# Antibody side-chain swaps against an archaeal Nmd3 protein

The target was an Nmd3 N-terminal domain-containing protein from Archaea.

Target sequence: MSKSTHFNNPKYFEAIIQLRPYNQEVFEFIEKQIQNKNNQEYFISKIEELKTGIDIYFSSQRYARTLGQLLKRKFPKGELLITKKMHTRDRMTDRELSRATVLFRLKKKRDDVKEE

Starting Fv, with heavy (HC) and light (LC) chains each numbered sequentially: VH: EVQLVESGGGLVKPGGSLRLSCAASGFKLIFYWLHWVRQTPEKRLEWVATIDVTGSQTYFPDSVKGRFTISRDNAKNSLYLQMNSLRAEDTAVYYCARDEIVDTGRGISAISVWGQGTTVTVSS VL: DIVMTQTPLSLSVTPGQPASISCKSSQRVVDSYGNTYLNWYLQKPGQSPQLLIYYVSNRFSGVPDRFSGSGSGTDFTLKISRVEAEDVGVYYCMQDSQFPITFGGGTKVEIK

The two are predicted to dock like this:
Amino acid sequence: MSKSTHFNNPKYFEAIIQLRPYNQEVFEFIEKQIQNKNNQEYFISKIEELKTGIDIYFSSQRYARTLGQLLKRKFPKGELLITKKMHTRDRMTDRELSRATVLFRLKKKRDDVKEE
Amino acid sequence: EVQLVESGGGLVKPGGSLRLSCAASGFKLIFYWLHWVRQTPEKRLEWVATIDVTGSQTYFPDSVKGRFTISRDNAKNSLYLQMNSLRAEDTAVYYCARDEIVDTGRGISAISVWGQGTTVTVSS
Amino acid sequence: DIVMTQTPLSLSVTPGQPASISCKSSQRVVDSYGNTYLNWYLQKPGQSPQLLIYYVSNRFSGVPDRFSGSGSGTDFTLKISRVEAEDVGVYYCMQDSQFPITFGGGTKVEIK
């Protein structure tokens, strides 16, 4: 049995894709990849806005890792870091679930650096 | 400051159409699930529509499914509700609302920010 | 659909006294992964609803500690330990564990 068949819970997530900082082109690329995949099991469940960027809560750990690799390919100057942690047990399958964190970091700002 | 402001309400005859708008300020809509919730004259709260962060998924109760459409325009930072084939029972104050993570450590979200509402009256 | 039934429909409370509002659901408020998204809202006169309690028992930012939520399964309770004049309004429970999202019918709280 696979938890990937439970897409009817829009709050469900298995991964967090972290963009540091927020970049509109990067985010739009992610949206386009999800849309083109056209798979009901691949969806953004929620987004958290932070001063340092955004956290994208994503339904599929496997595809989140794929998105990370696609991001590195499209934006090769970015840094990609993928980590995995055990998170919870799926009650329906009695399997341990894990979450992935997919960090994608752009090194330079689009605007001037402000003095402090 | 974080605000949602609805507009477009009014008086319309049964079978008519109306388009509601919700303008966001103080934040970018693109990051949030957004909802329309209505309050009937009897003060009951009824969920009407939900749109996800990408606009790729929308959700409706059976009472409005097929008649209402929800959309977002991220460039204008605005949310819309297109209401067609209106009925008397659609008479209500319509709120737009922002769903957000309210508990970062656990990823728990809730509807937390509501607009002021716009009144729709469907009457002969 | 999960039907949310609130009791009482109205409540008249002497200032400083406790109040308790019940929200009962027609079926368990739980999603497929065990999460209970049961929230409480207050609508003060002339205002939009405001979030008080999320995920059964957690106070939203800025909500006084005299408000508490509890419950599980089909039975949920909002308590106000000492009612103040600013607590007047209509209280709604809401579940967001399953579509359609559903609200309780409301409990009007007044000061006597």

All structures and binding effects described here were predicted by computation, not measured in a laboratory.

## 1. HC Y32H and HC G107Y

With HC Y32H and HC G107Y, the mutant was expected to be a much weaker binder than the starting design, which remained the reference. In CDR-H1, HC Y32 had hydrogen-bonded to target E49, while in CDR-H3 the HC G107 backbone had bonded to target K46. The mutant could not be placed reliably. Histidine may have been too short, or tyrosine too bulky for the glycine site, but the effects were not separated.

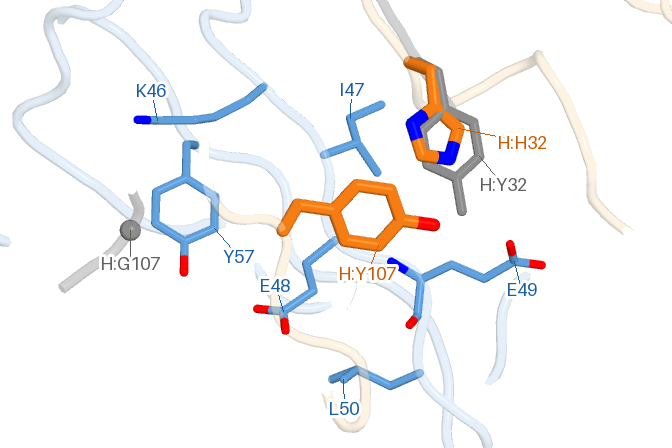
HC G107Y and HC Y32H laid onto the earlier pose, with old side chains gray, new ones orange and target residues, including K46, E48 and E49, blue. These views use one predicted model apiece and draw its polar contacts as dashes; only those that persist from model to model count as bonds in the text.

## 2. LC S32I

The CDR-L1 swap LC S32I was expected to give a stronger binder, and this mutant became the reference. Serine had only grazed target N9. Isoleucine packed against target H6 and N8, and its backbone hydrogen-bonded to N8. As the pose shifted, target N9 left LC D31 and LC Y33 for LC D96 and LC F99, and HC S109 added a backbone bond to target K11. The larger side chain probably offered packing surface that serine lacked.

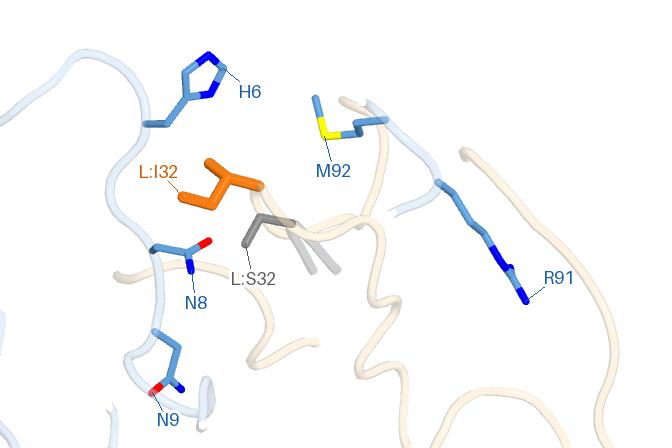
LC S32I beside target H6, N8 and N9.

## 3. HC F31Y, HC A110W, LC Y33M and LC S97Q

Combining HC F31Y, HC A110W, LC Y33M and LC S97Q was expected to make a far weaker binder, so none was kept. HC F31 had nestled among target Y22, F27, I47, E49 and I54, and HC A110 had brushed target K11. LC Y33 had rested on target Y12, and LC S97 had shared a backbone hydrogen bond with target N9. No dependable pose emerged. Crowding by tryptophan near the lysine was one possible cause among several.

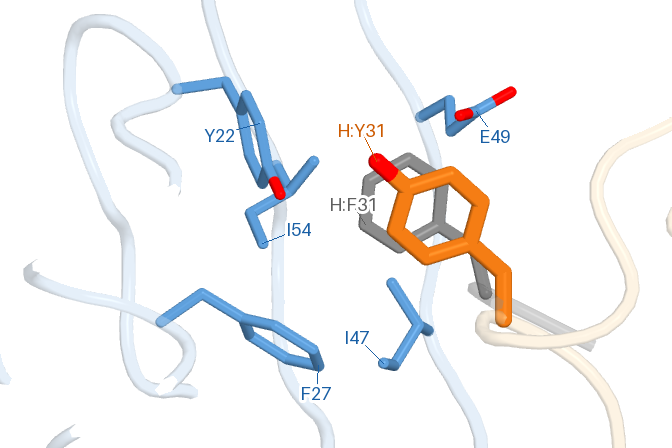
HC F31Y among target Y22, F27, I47, E49 and I54.

## 4. HC I30V and HC V53D

A much weaker binder was expected from HC I30V with HC V53D, and the reference stood. HC I30 had leaned on target F27, and HC V53, in CDR-H2, on target I44 and I47. The mutant's placement was uncertain. A carboxylate beside those isoleucines would plausibly be costly to strip of water, although shortening HC I30 could also have contributed.

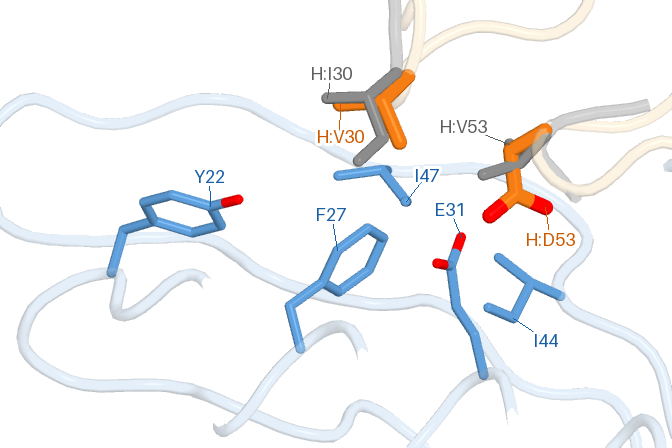
HC V53D and HC I30V near target F27, E31, I44 and I47.

## 5. HC W33F and HC R106M

The mutant carrying HC W33F and HC R106M was expected to be a weaker binder and was dropped. HC W33 had packed against target P10 and S45 and hydrogen-bonded to the backbone of I44 and S45. In a shifted pose, phenylalanine lay along target I44, S45 and K46, but had no ring NH to donate. HC R106 had only skimmed target F13, and methionine found no lasting partner, so losing the indole seemed the likelier cause.

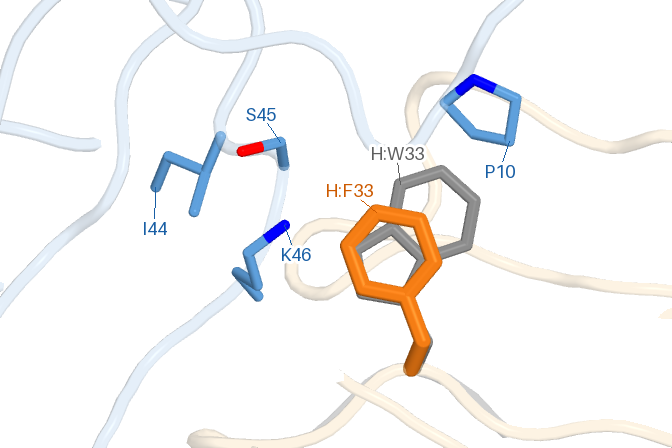
HC W33F with target P10, I44, S45 and K46.

## 6. HC I30L and HC S109A

Together, HC I30L and HC S109A were expected to yield a much weaker binder, and neither was retained. HC I30 had contacted target F27, while HC S109 had hydrogen-bonded to target K11 through both backbone and side chain. Alanine lacks the hydroxyl and may have loosened the hold on that lysine, but there was no trustworthy pose to check this against.

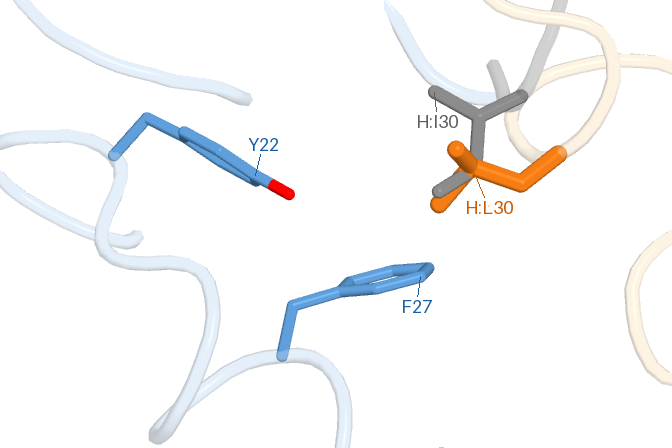
HC I30L near target Y22 and F27.

## 7. HC I30L and LC Y33F

Pairing HC I30L with LC Y33F was expected to give a weaker binder, leaving the reference unchanged. Leucine still met target F27, and phenylalanine kept target Y12 while adding L97. The pose moved, however. Despite extra packing by HC W33 and HC T54, HC F31 lost target I54, HC V53 lost target I47, and HC T104 lost its bond to target E48. Since mutant 6 shared HC I30L, its steeper decline pointed toward HC S109A.

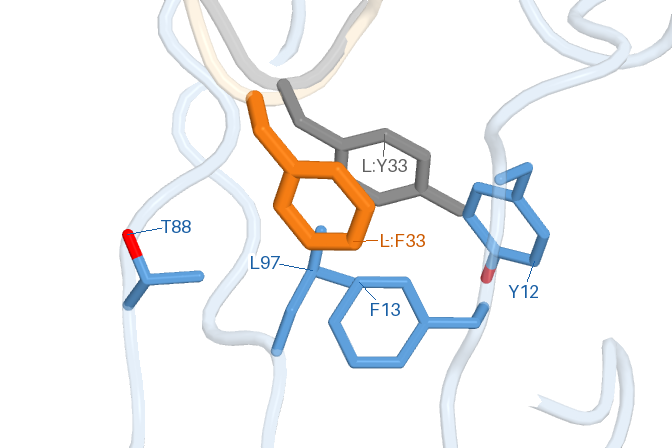
LC Y33F near target Y12, F13 and L97, with the old binder laid onto the new pose.

## 8. HC I101H and HC S109E

The CDR-H3 swaps HC I101H and HC S109E were expected to produce a far weaker binder and were discarded. HC I101 had lain across target K46, E48 and Y57, and HC S109 had bonded to target K11. Glutamate might in principle pair with that lysine, but no credible complex was predicted. It may have been too long for the site, or histidine may have fitted the neighbouring strand poorly.

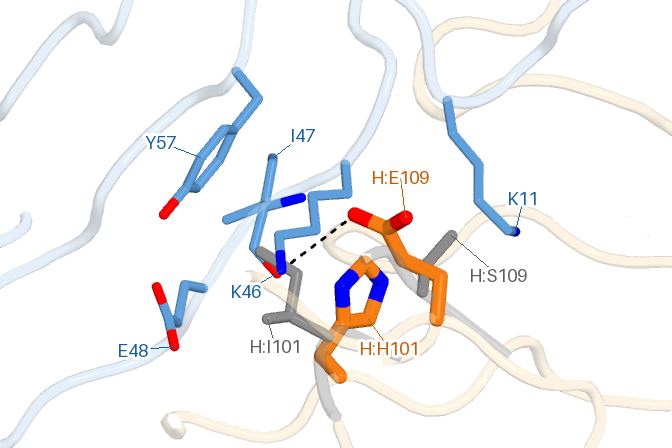
HC I101H and HC S109E with target K11, K46, E48 and Y57.

## 9. HC F31Y and HC Y59K

With HC F31Y and HC Y59K, a much weaker binder was expected, and the reference was kept. The new tyrosine hydrogen-bonded to target Y22 but lost I54. In CDR-H2, lysine traded aromatic packing against target F7 and P10 for a bond to the F7 backbone. The pose shifted, separating HC I101 from target Y57 and breaking the bond from HC T104 to target E48. The new polar contacts apparently did not repay these losses, though neither swap was tested alone.

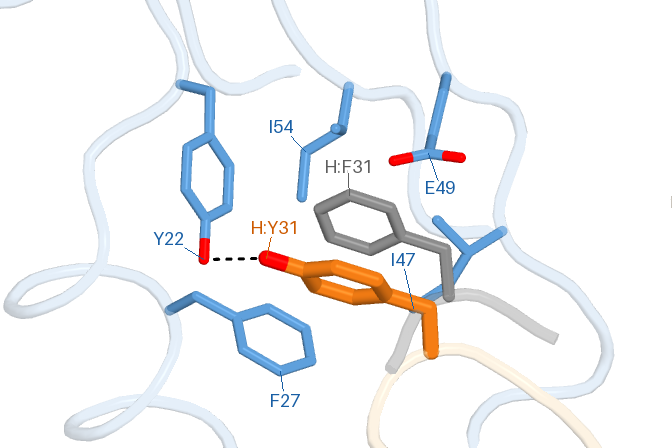
HC F31Y surrounded by target Y22, F27, I47, E49 and I54.

## 10. HC I101V and LC S97L

The mutant with HC I101V and LC S97L was expected to be a stronger binder and became the reference. Valine kept target K46 and E48 but gave up Y57. In CDR-L3, leucine packed against target N9, replacing a backbone hydrogen bond. The shifted pose sacrificed some other contacts, but brought HC Q57 onto target Q40, HC S109 onto target K46, and the HC G105 backbone into a bond with target E48. Either swap may have helped CDR-H3 settle along the strand.

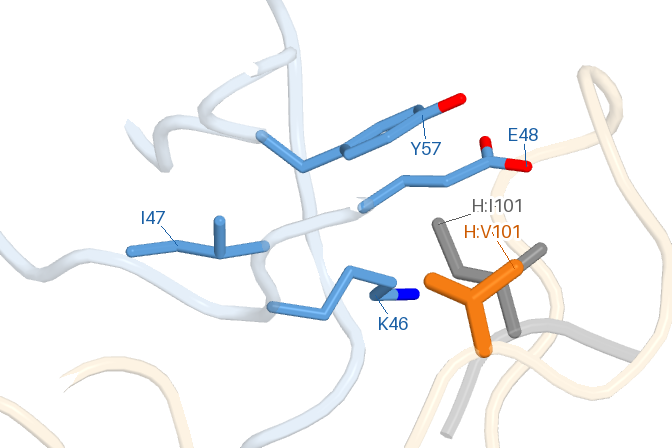
HC I101V beside target K46, I47, E48 and Y57.

## 11. HC T54S, HC Q57R, HC T104S and LC I101F

A stronger binder was expected from HC T54S, HC Q57R, HC T104S and LC I101F, and all were carried into the reference. In CDR-H2, HC Q57 had simply rested on target Q40. Arginine, long and rich in hydrogen-bond donors, bonded to the backbone of target N39, Q40 and Y42 and packed against Q40 and F43.

LC F101 reached target P10, whereas isoleucine had lacked a steady partner. HC S104 turned a glancing contact with target E48 into a hydrogen bond. HC S54 lost threonine's hold on target Q35 and only grazed E31. The arginine and phenylalanine looked the likeliest contributors, but neither was isolated.

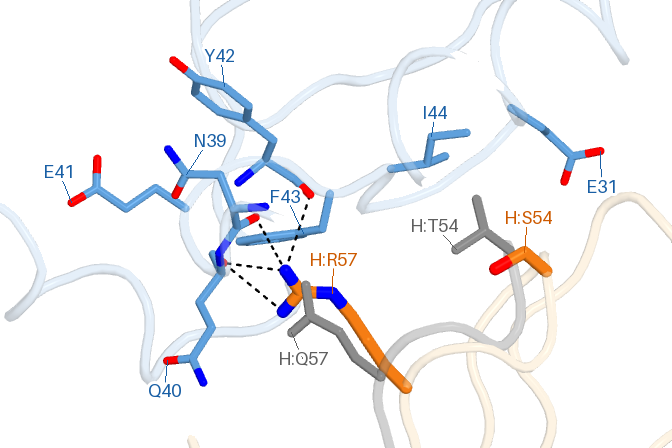
HC Q57R and HC T54S with target E31, N39, Q40, Y42 and F43.

## 12. HC V101H

On its own, HC V101H was expected to make a much weaker binder, so valine stayed. Histidine preserved the packing against target K46 and E48 and even bonded to the I47 backbone. Elsewhere, though, HC Y32 lost its bond to target E49, and target K11 lost both its salt bridge with HC D99 and its bond to the HC S109 side chain. The ring probably disturbed these surrounding polar contacts, which could also help explain mutant 8.

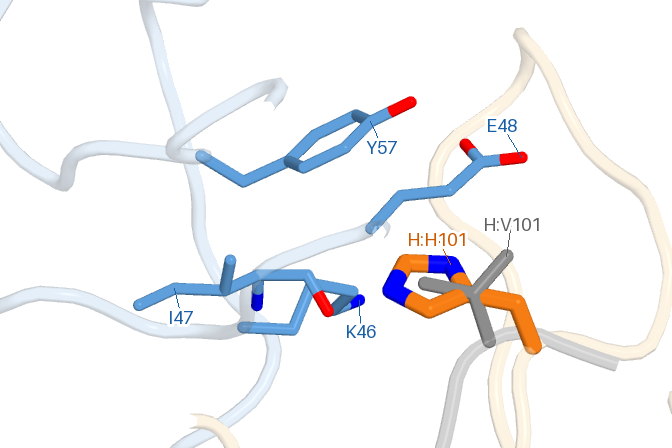
HC V101H against target K46, I47, E48 and Y57.

## 13. HC V53H

The HC V53H mutant was expected to be about as strong a binder as the reference and was not adopted. Valine had contacted target I47. Histidine kept that contact, added target I44 and hydrogen-bonded to target E31, while the HC G105 backbone lost its bond to target E48. Gains and losses may have cancelled. Unlike HC 101, this position accommodated a polar ring.

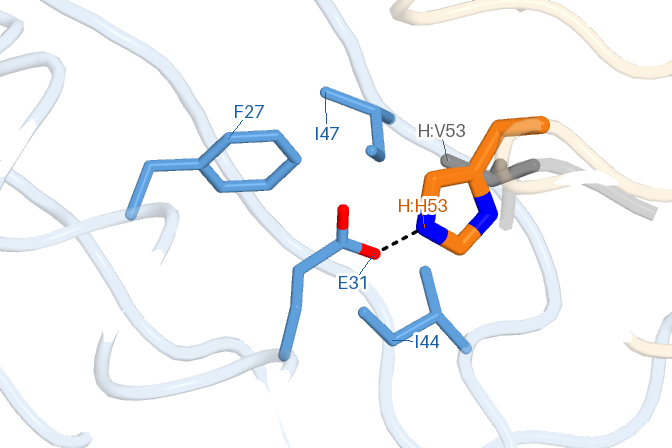
HC V53H near target F27, E31, I44 and I47.

## 14. LC I32K

Neither a stronger nor a weaker binder was expected from LC I32K, and isoleucine remained. By this stage LC I32 lay against target Y12 and L97. Lysine lost the leucine contact but both packed against and hydrogen-bonded to the tyrosine. Its long aliphatic stem plausibly stood in for isoleucine, suggesting that reach mattered more here than strict hydrophobicity.

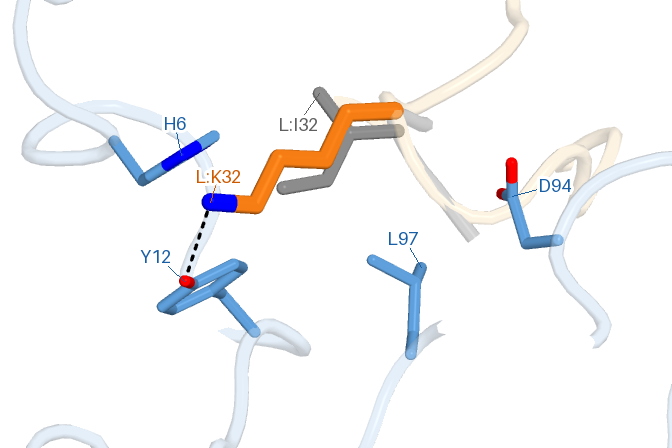
LC I32K with target H6, Y12, D94 and L97.

## 15. HC S104T

The reversion HC S104T was expected to leave binding strength about the same, and the reference kept serine. The hydrogen bond to target E48 faded to a light touch, and LC I32 slipped off target L97. These contacts evidently counted for little, so HC T104S was unlikely to have driven the gain in mutant 11.

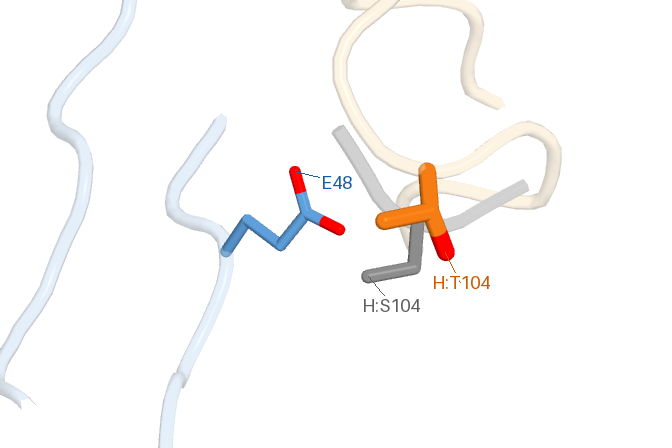
HC S104T beside target E48.

## The final design

Mutant 11 was the best overall and was expected to be a much stronger binder than the start, with a confidently predicted interface. It carried HC T54S, HC Q57R, HC I101V, HC T104S, LC S32I, LC S97L and LC I101F.

Final sequence: VH: EVQLVESGGGLVKPGGSLRLSCAASGFKLIFYWLHWVRQTPEKRLEWVATIDVSGSRTYFPDSVKGRFTISRDNAKNSLYLQMNSLRAEDTAVYYCARDEVVDSGRGISAISVWGQGTTVTVSS VL: DIVMTQTPLSLSVTPGQPASISCKSSQRVVDIYGNTYLNWYLQKPGQSPQLLIYYVSNRFSGVPDRFSGSGSGTDFTLKISRVEAEDVGVYYCMQDLQFPFTFGGGTKVEIK

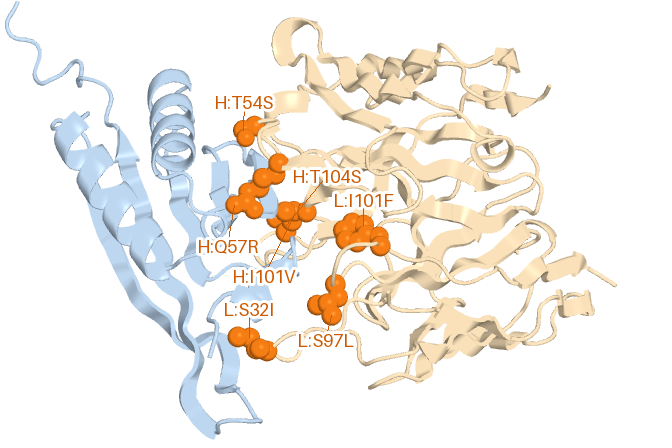
The whole final complex, with the target pale blue, the binder pale orange and side chains that differ from the start as orange spheres.

## What the predictions favored

Along the target surface from I44 to E49, the predictions favored aromatics in CDR-H1: HC F31 in the largely nonpolar patch around target I47, HC Y32 bonding to target E49, and HC W33 donating to exposed backbone. HC I30 covered nearby target F27. A compact aliphatic residue suited HC 101, while the backbones of HC G105 and HC G107 engaged target E48 and K46.

Target K11 was best served by acidic and hydroxyl partners, namely HC D99, LC D96 and HC S109. The surrounding target loop was covered by sizeable side chains at LC 32, 33, 97, 99 and 101. The best design also reached the backbone of the target's N39–Y42 loop with arginine at HC 57.

The predictions tolerated histidine at HC 53, lysine at LC 32 and threonine at HC 104. The clearest thing to avoid was histidine at HC 101. Combined swaps also argued, less firmly, against replacing HC S109 or the CDR-H1 aromatics, and against aspartate at HC 53. An added hydrogen bond brought no predicted benefit when established contacts were lost to make room for it.